# Designing a minibinder against ribonuclease HI

The starting design is a helical, 90-residue minibinder that lays its first helix across ribonuclease HI from Pasteurella multocida. All structures and outcomes here are computed predictions, plausible but untested by experiment.

Target sequence: MQKQIEIFTDGSCLGNPGPGGIGVLLRYKQHEKQISAGYFLTTNNRMELRAVIEALNTLKEPCSVTLHSDSQYMKNGITKWIFNWKKNNWKASTGKPVKNQDLWIQLDQAIQRHHINWQWVKGHSGHIENEICDQLAKAGAENPTLQDVGYQPE

Starting binder: MSTEEYVEQTLAELEDQLRRARRRMRRLGGRATAKAIETLRASRELFARIKGFGAQAVNSGDRRVRRRALAQFKRLTAALDRLLAFLRRQ

Predicted starting complex, target first:
């Protein structure tokens, strides 16, 4: 039987583009783990994607994950865009790579390792976990230490 | 990127940024300035207009209407980005 993990994520940027960060809260039974990381130059959308990727990559075995996100960008990608992107070898209708292709591919691979139950939350929920993740993401953004290697400004 | 792809992704990003701005303003509570409160109200109104131009840019049967709508979508998106940048500093 797979472990049941709750994950909350948030991504944030001080500018867009600009310094950004991720915040993650993972919960297994009574145990919690927090992740905060900052990137020197990135975007809000990339930080939303990376927060989930890094959260899932922390898991050392296949898990059953309830993943909470309030990102419309993430929701649209997971529930709508990804199907055509995979069918078209991750190319946009113009033939060029889809925007943020590198992270979407990494996300797709990460979600396939686990059983993901997406919980698309509304921003008015008032959940303390969302506030914790926002604070972790802002802390990372205010003190960045990492390069967003795949980010190429247009 | 097609016009439709561009509009959909831009709207999703703007919606996420506006949600963050609202959350930030709630966190400030009584410390929020009148200028910040008004800027958030203006941002929400501007986003509604941007959505309208996005729909025209994608769905109008008239090519001239689509081009003008896309130009307005881009102009208003740039304006909203500036308001959101101000709100991020609050």

Early in helix 1, binder E8 and Q9 meet target W81. Midway, binder D16 hydrogen-bonds to target S71, Q72 and Y73. Farther along, binder R19, R20, R23 and R27 face an acidic patch of target D10, E48, D70 and D134.

Each mutant is built on, and compared with, the reference: the best design so far. Residues belong to the binder unless marked as the target's.

## The N-terminus and the acidic patch

Problem: Can E5V/R19N out-bind the starting design?

Solution: No, it probably falls short in the prediction. V5 loses hydrogen bonds to target S93, and N19 loses salt bridges to target E48 and D70. A short, neutral amide seems a poor substitute for arginine here, though either substitution could matter.

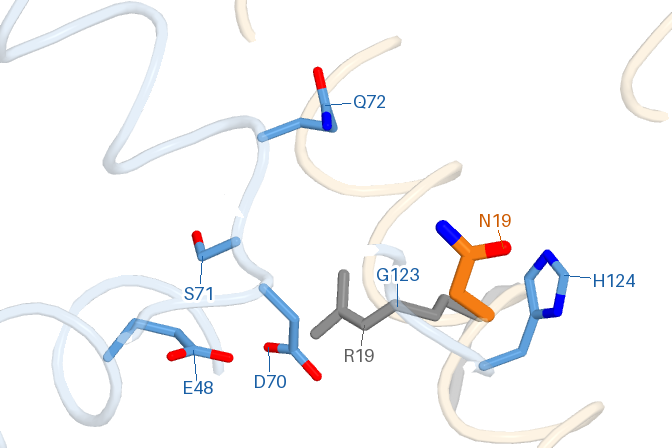
R19N near target E48, D70 and G123, with the old side chain gray, the new one orange and target residues blue. Each close-up shows one of several predicted models, with close polar atoms joined by dashes; the description keeps to bonds found in a majority of the models.

Problem: How does M1W/R88V fare against the reference?

Solution: It is predicted to fare worse. W1 trades a backbone hydrogen bond with target T94 for packing around target P97 and V98, while V88 meets target L14. The new packing may not repay the lost polar contacts, including R19's bridge to target E48.

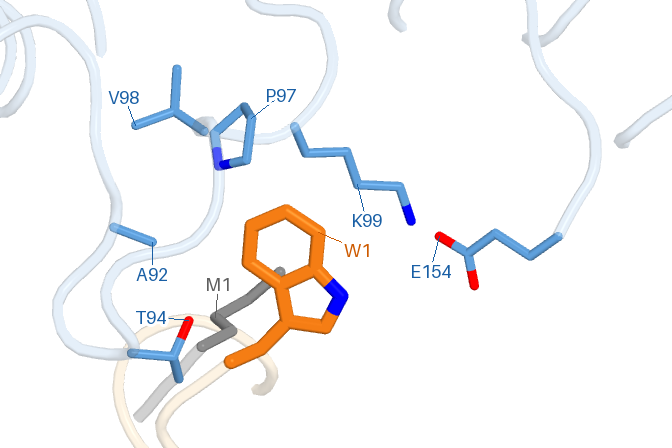
M1W near target A92, T94, P97, V98 and K99.

Problem: Does binding rise after Q17M/R20K?

Solution: Yes, predicted binding rises, and this becomes the reference. M17 rests against target N16 and N44, which glutamine only grazed. K20 keeps arginine's bonds to target G11 and E48 and adds a salt bridge to target D10. Better packing, better charge pairing or both may be responsible.

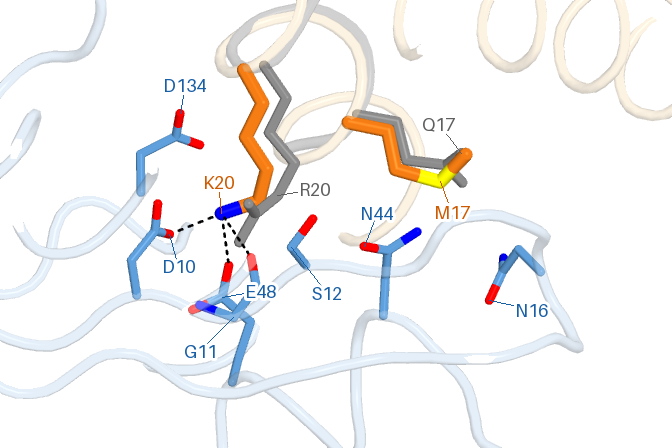
Q17M/R20K near target D10, G11, N16, N44 and E48.

Problem: How does E5Q change affinity?

Solution: Predicted affinity hardly moves, so E5 stays. Glutamine gives up the hydrogen bonds to target S93, suggesting that this loop contact contributes little.

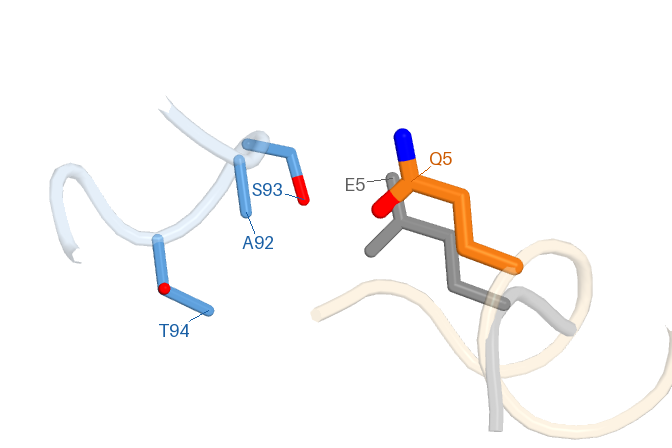
E5Q near target A92, S93 and T94.

## The asparagine cluster and the far end of helix 1

Problem: Were the binder to carry E13D/R88L, how would it fare?

Solution: It is expected to do better, and both substitutions carry forward. The shorter D13 keeps a hydrogen bond to target N16 and swaps one with the backbone of target N45 for one with target N44. In helix 3, L88 gives up arginine's hydrogen bonds to target C13 and L14. These contacts do not clearly explain the gain.

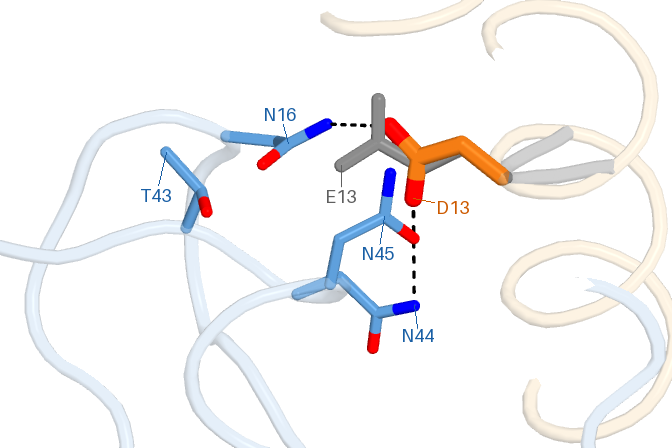
E13D near target N16, N44 and N45.

Problem: Does R22E/K35A bind more tightly than the reference?

Solution: No, modelled binding is essentially unchanged, and neither is kept. E22 loses a hydrogen bond to target H124 but still leans on it. Position 35, in helix 2, makes no lasting contact either way.

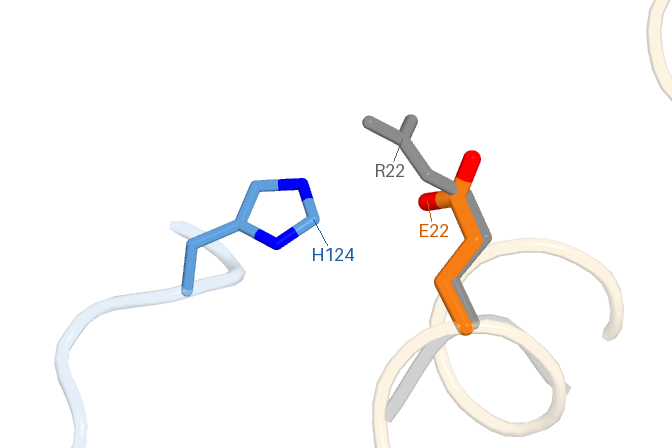
R22E beside target H124.

Problem: Can R22H/R24W out-bind the reference?

Solution: No, it is predicted to fall short. H22 loses the hydrogen bond to target H124. W24 still touches target K138 but forfeits a hydrogen bond to target S12 and a salt bridge to target D134. Losing charge beside the acidic patch is a plausible cause, though not isolated here.

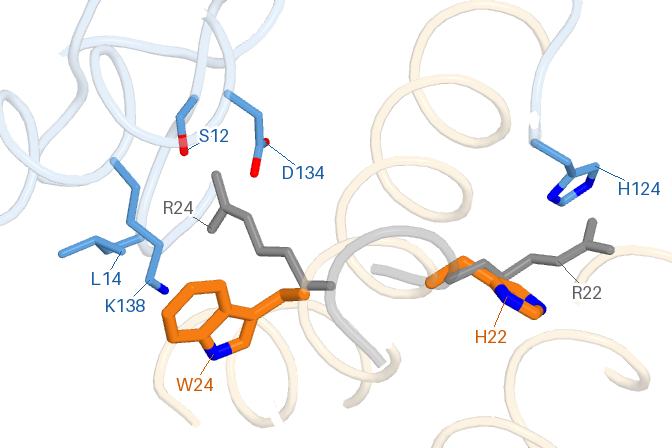
R22H/R24W near target S12, H124, D134 and K138.

Problem: How does E5S/R27K compare?

Solution: It fares about equally in the prediction and is set aside. S5 lets go of target S93, and K27 loses the salt bridges to target E131 and D134. Bonds at the ends of the interface may be cheap to lose because water can replace them.

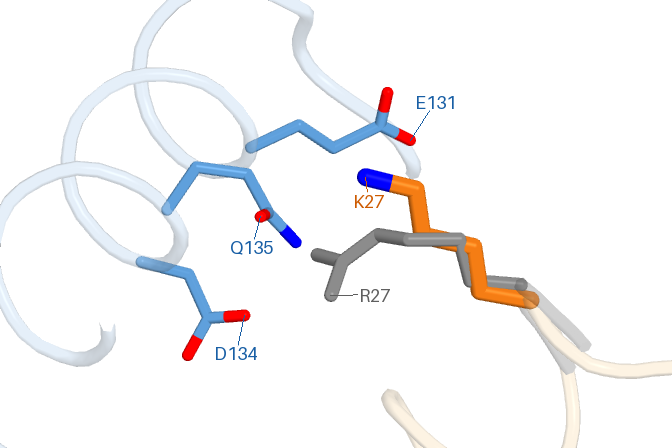
R27K near target E131, D134 and Q135.

## The middle of helix 1

Problem: Does binding rise after D16S?

Solution: No, predicted binding falls sharply. D16 hydrogen-bonds to target S71 and the backbone of target Q72 and Y73, whereas serine scarcely reaches them. A carboxylate suits backbone NH groups, and that fit apparently outweighs repulsion from nearby target E48.

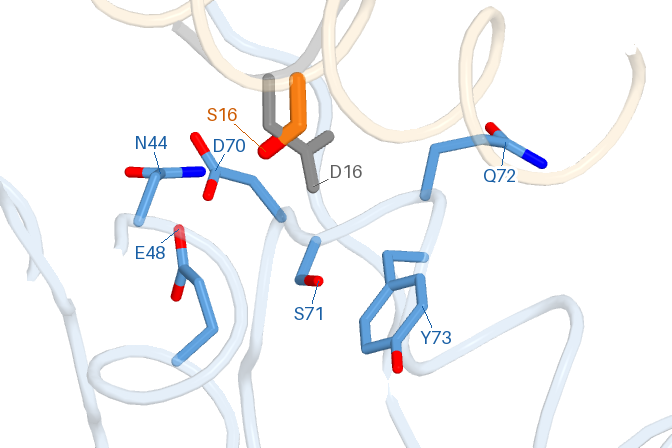
D16S near target E48, S71, Q72 and Y73.

Problem: How does D13E change affinity?

Solution: It raises predicted affinity, giving a new reference. Glutamate keeps the hydrogen bond to target N16 and, one carbon longer, reaches the backbone of target N44 and N45. Since this restores the original residue, the earlier E13D/R88L gain probably comes from L88.

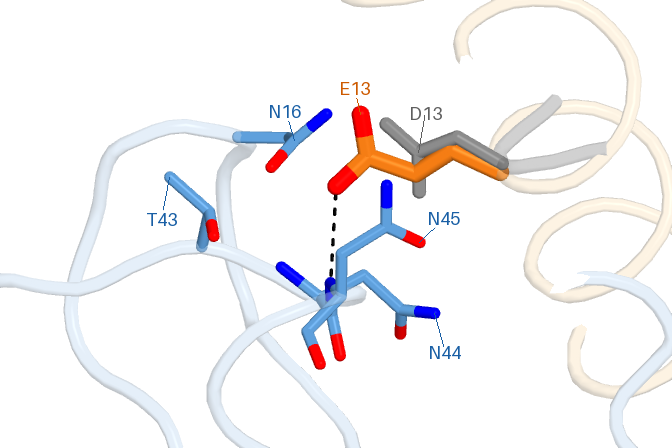
D13E near target N16, N44 and N45.

Problem: Were the binder to carry E13H/D81Q, how would it fare?

Solution: It is expected to do far worse. H13 hydrogen-bonds to target N16 and N45 but loses glutamate's backbone bonds, perhaps because a rigid, mostly neutral ring cannot mimic a carboxylate. Position 81 only brushes target N16 before and after, making H13 the likelier cause.

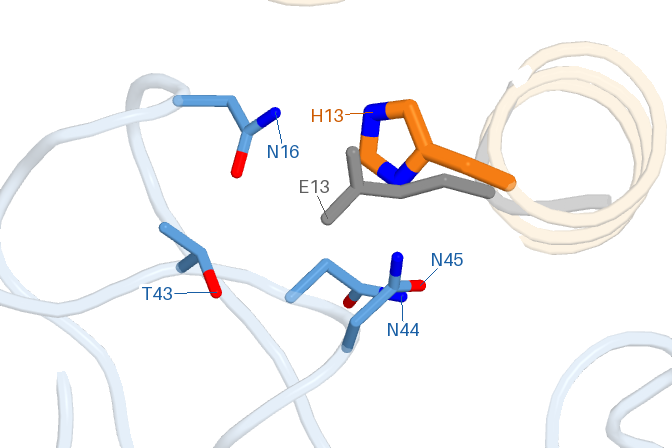
E13H near target N16, N44 and N45.

Problem: Does E13D/R22E bind more tightly than the reference?

Solution: No, computed binding is weaker. D13 gives up the backbone bonds to target N44 and N45. E22 hydrogen-bonds to target H124, which R22 does not steadily touch in this reference, but that seems too little to compensate.

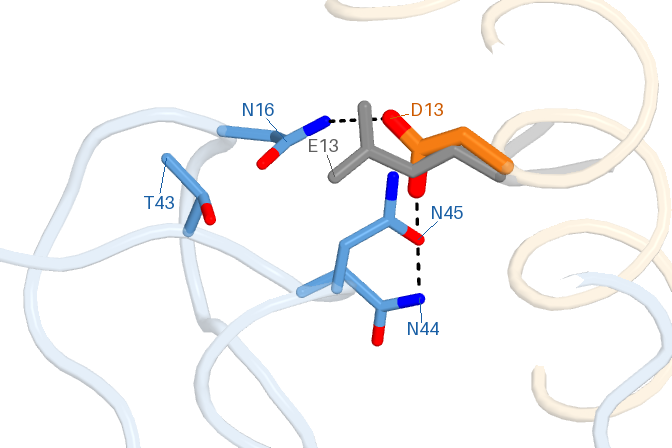
E13D near target N16, T43, N44 and N45.

Problem: Can K20Y out-bind the reference?

Solution: No, it is predicted to fall far short. K20 bridges target D10 and E48 and hydrogen-bonds to the backbone of target G11. Tyrosine cannot be placed reliably, so its contacts are unknown, but a bulky, uncharged ring presumably suits this acidic site poorly.

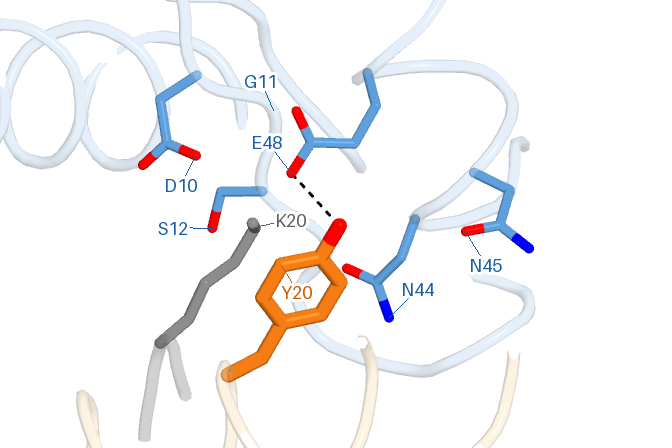
K20Y near target D10, G11, S12 and E48.

## Helix 3 and the target's L14–N16 loop

Problem: How does A71R fare against the reference?

Solution: It is predicted to fare about equally, so A71 stays. Neither side chain engages the target, which probably leaves the added charge without a partner.

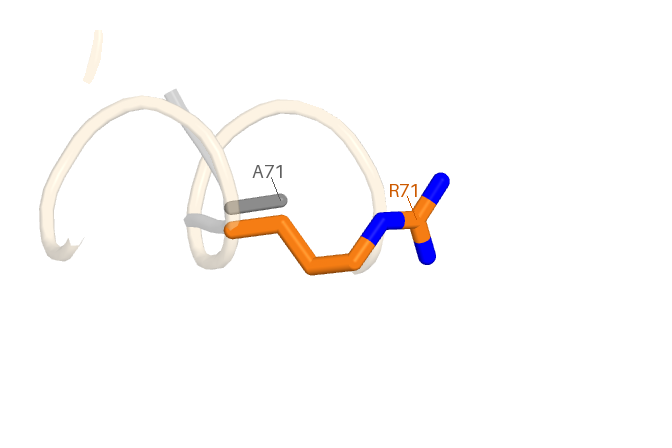
A71R, with no target residue close enough to draw.

Problem: Does binding rise after M17R/R22E?

Solution: No, predicted binding stays flat, and the reference stands. R17 preserves methionine's packing against target N16 and N44 and adds hydrogen bonds to the backbone of target C13 and L14. E22 bonds to target H124. Losses elsewhere, including E13's bond to target N44, may offset these additions.

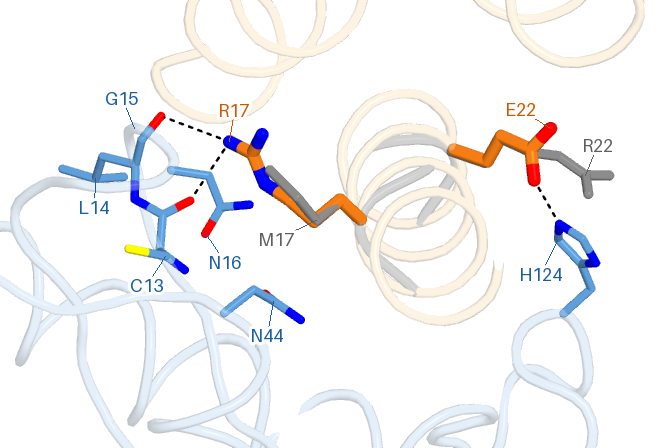
M17R/R22E near target C13, L14, N16, N44 and H124.

Problem: How does M17H/A85I change affinity?

Solution: It greatly lowers predicted affinity. H17 loses the packing against target N16 and N44, while the larger I85 settles against target L14 and G15. E13 also loses its bonds to the target backbone, so either substitution may disturb how helix 1 sits.

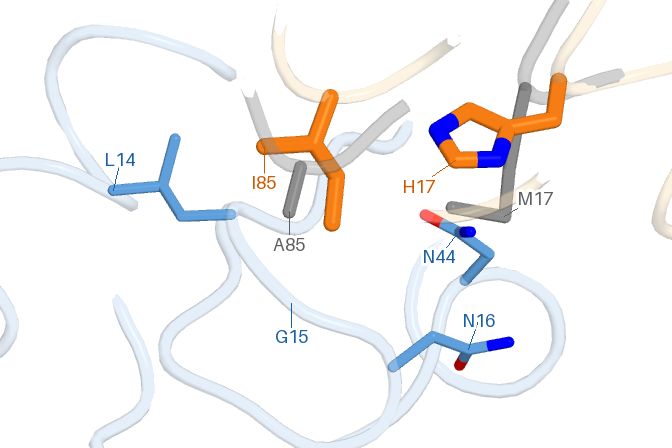
M17H/A85I near target L14, G15, N16 and N44.

Problem: Were the binder to carry E13D/M17R, how would it fare?

Solution: It is expected to be on par, and is not kept. D13 loses glutamate's hydrogen bonds, while R17 retains the packing against target N16 and N44. A new hydrogen bond from D81 to target N16 may help explain why the shorter acid is tolerated here.

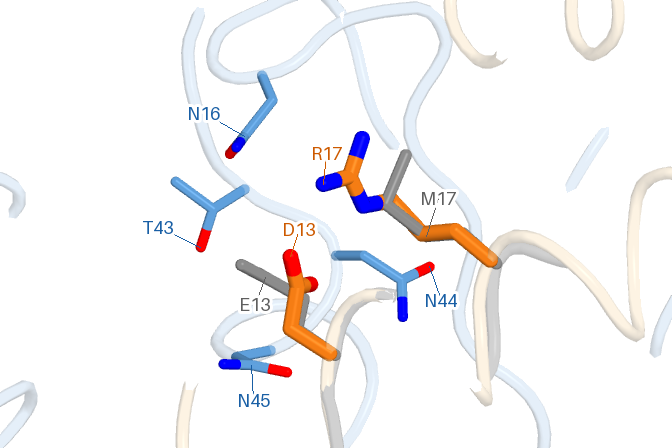
E13D/M17R near target N16, N44 and N45.

## The whole interface

The best design carries Q17M/R20K/R88L. It is predicted to bind far better than the start, with a confidently modelled interface.

Final binder: MSTEEYVEQTLAELEDMLRKARRRMRRLGGRATAKAIETLRASRELFARIKGFGAQAVNSGDRRVRRRALAQFKRLTAALDRLLAFLLRQ

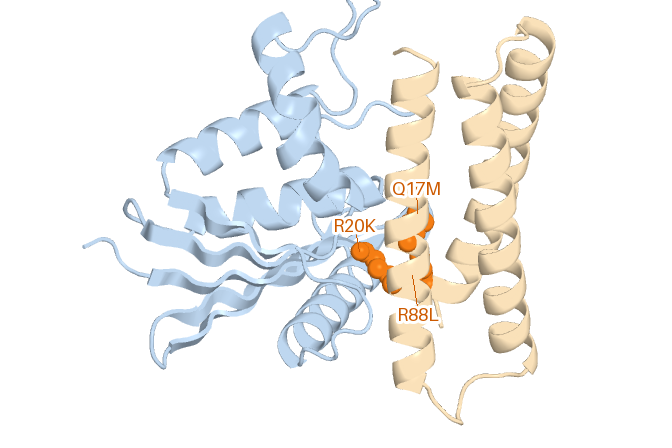
The final complex, with the target pale blue, the binder pale orange and the Q17M/R20K/R88L side chains as orange spheres.

The predictions favor a binder anchored through the middle of helix 1. They call for aspartate at 16 against target S71–Y73, and generally prefer glutamate at 13 to reach the backbone of target N44 and N45. Position 17 suits a long, flexible side chain such as methionine or arginine. The acidic patch favors lysine at 20, flanked by arginines at 19, 23 and 24. Leucine at 88 appears helpful, for reasons the contacts leave unclear, while positions 5, 22, 27, 35 and 71 tolerate some change.

The predictions argue most clearly against serine at 16 and tyrosine at 20. Paired substitutions also caution against histidine at 13 or 17 and against removing the charge at 19 or 24. Overall, they favor matching charge and reach at the center over adding contacts at the edges.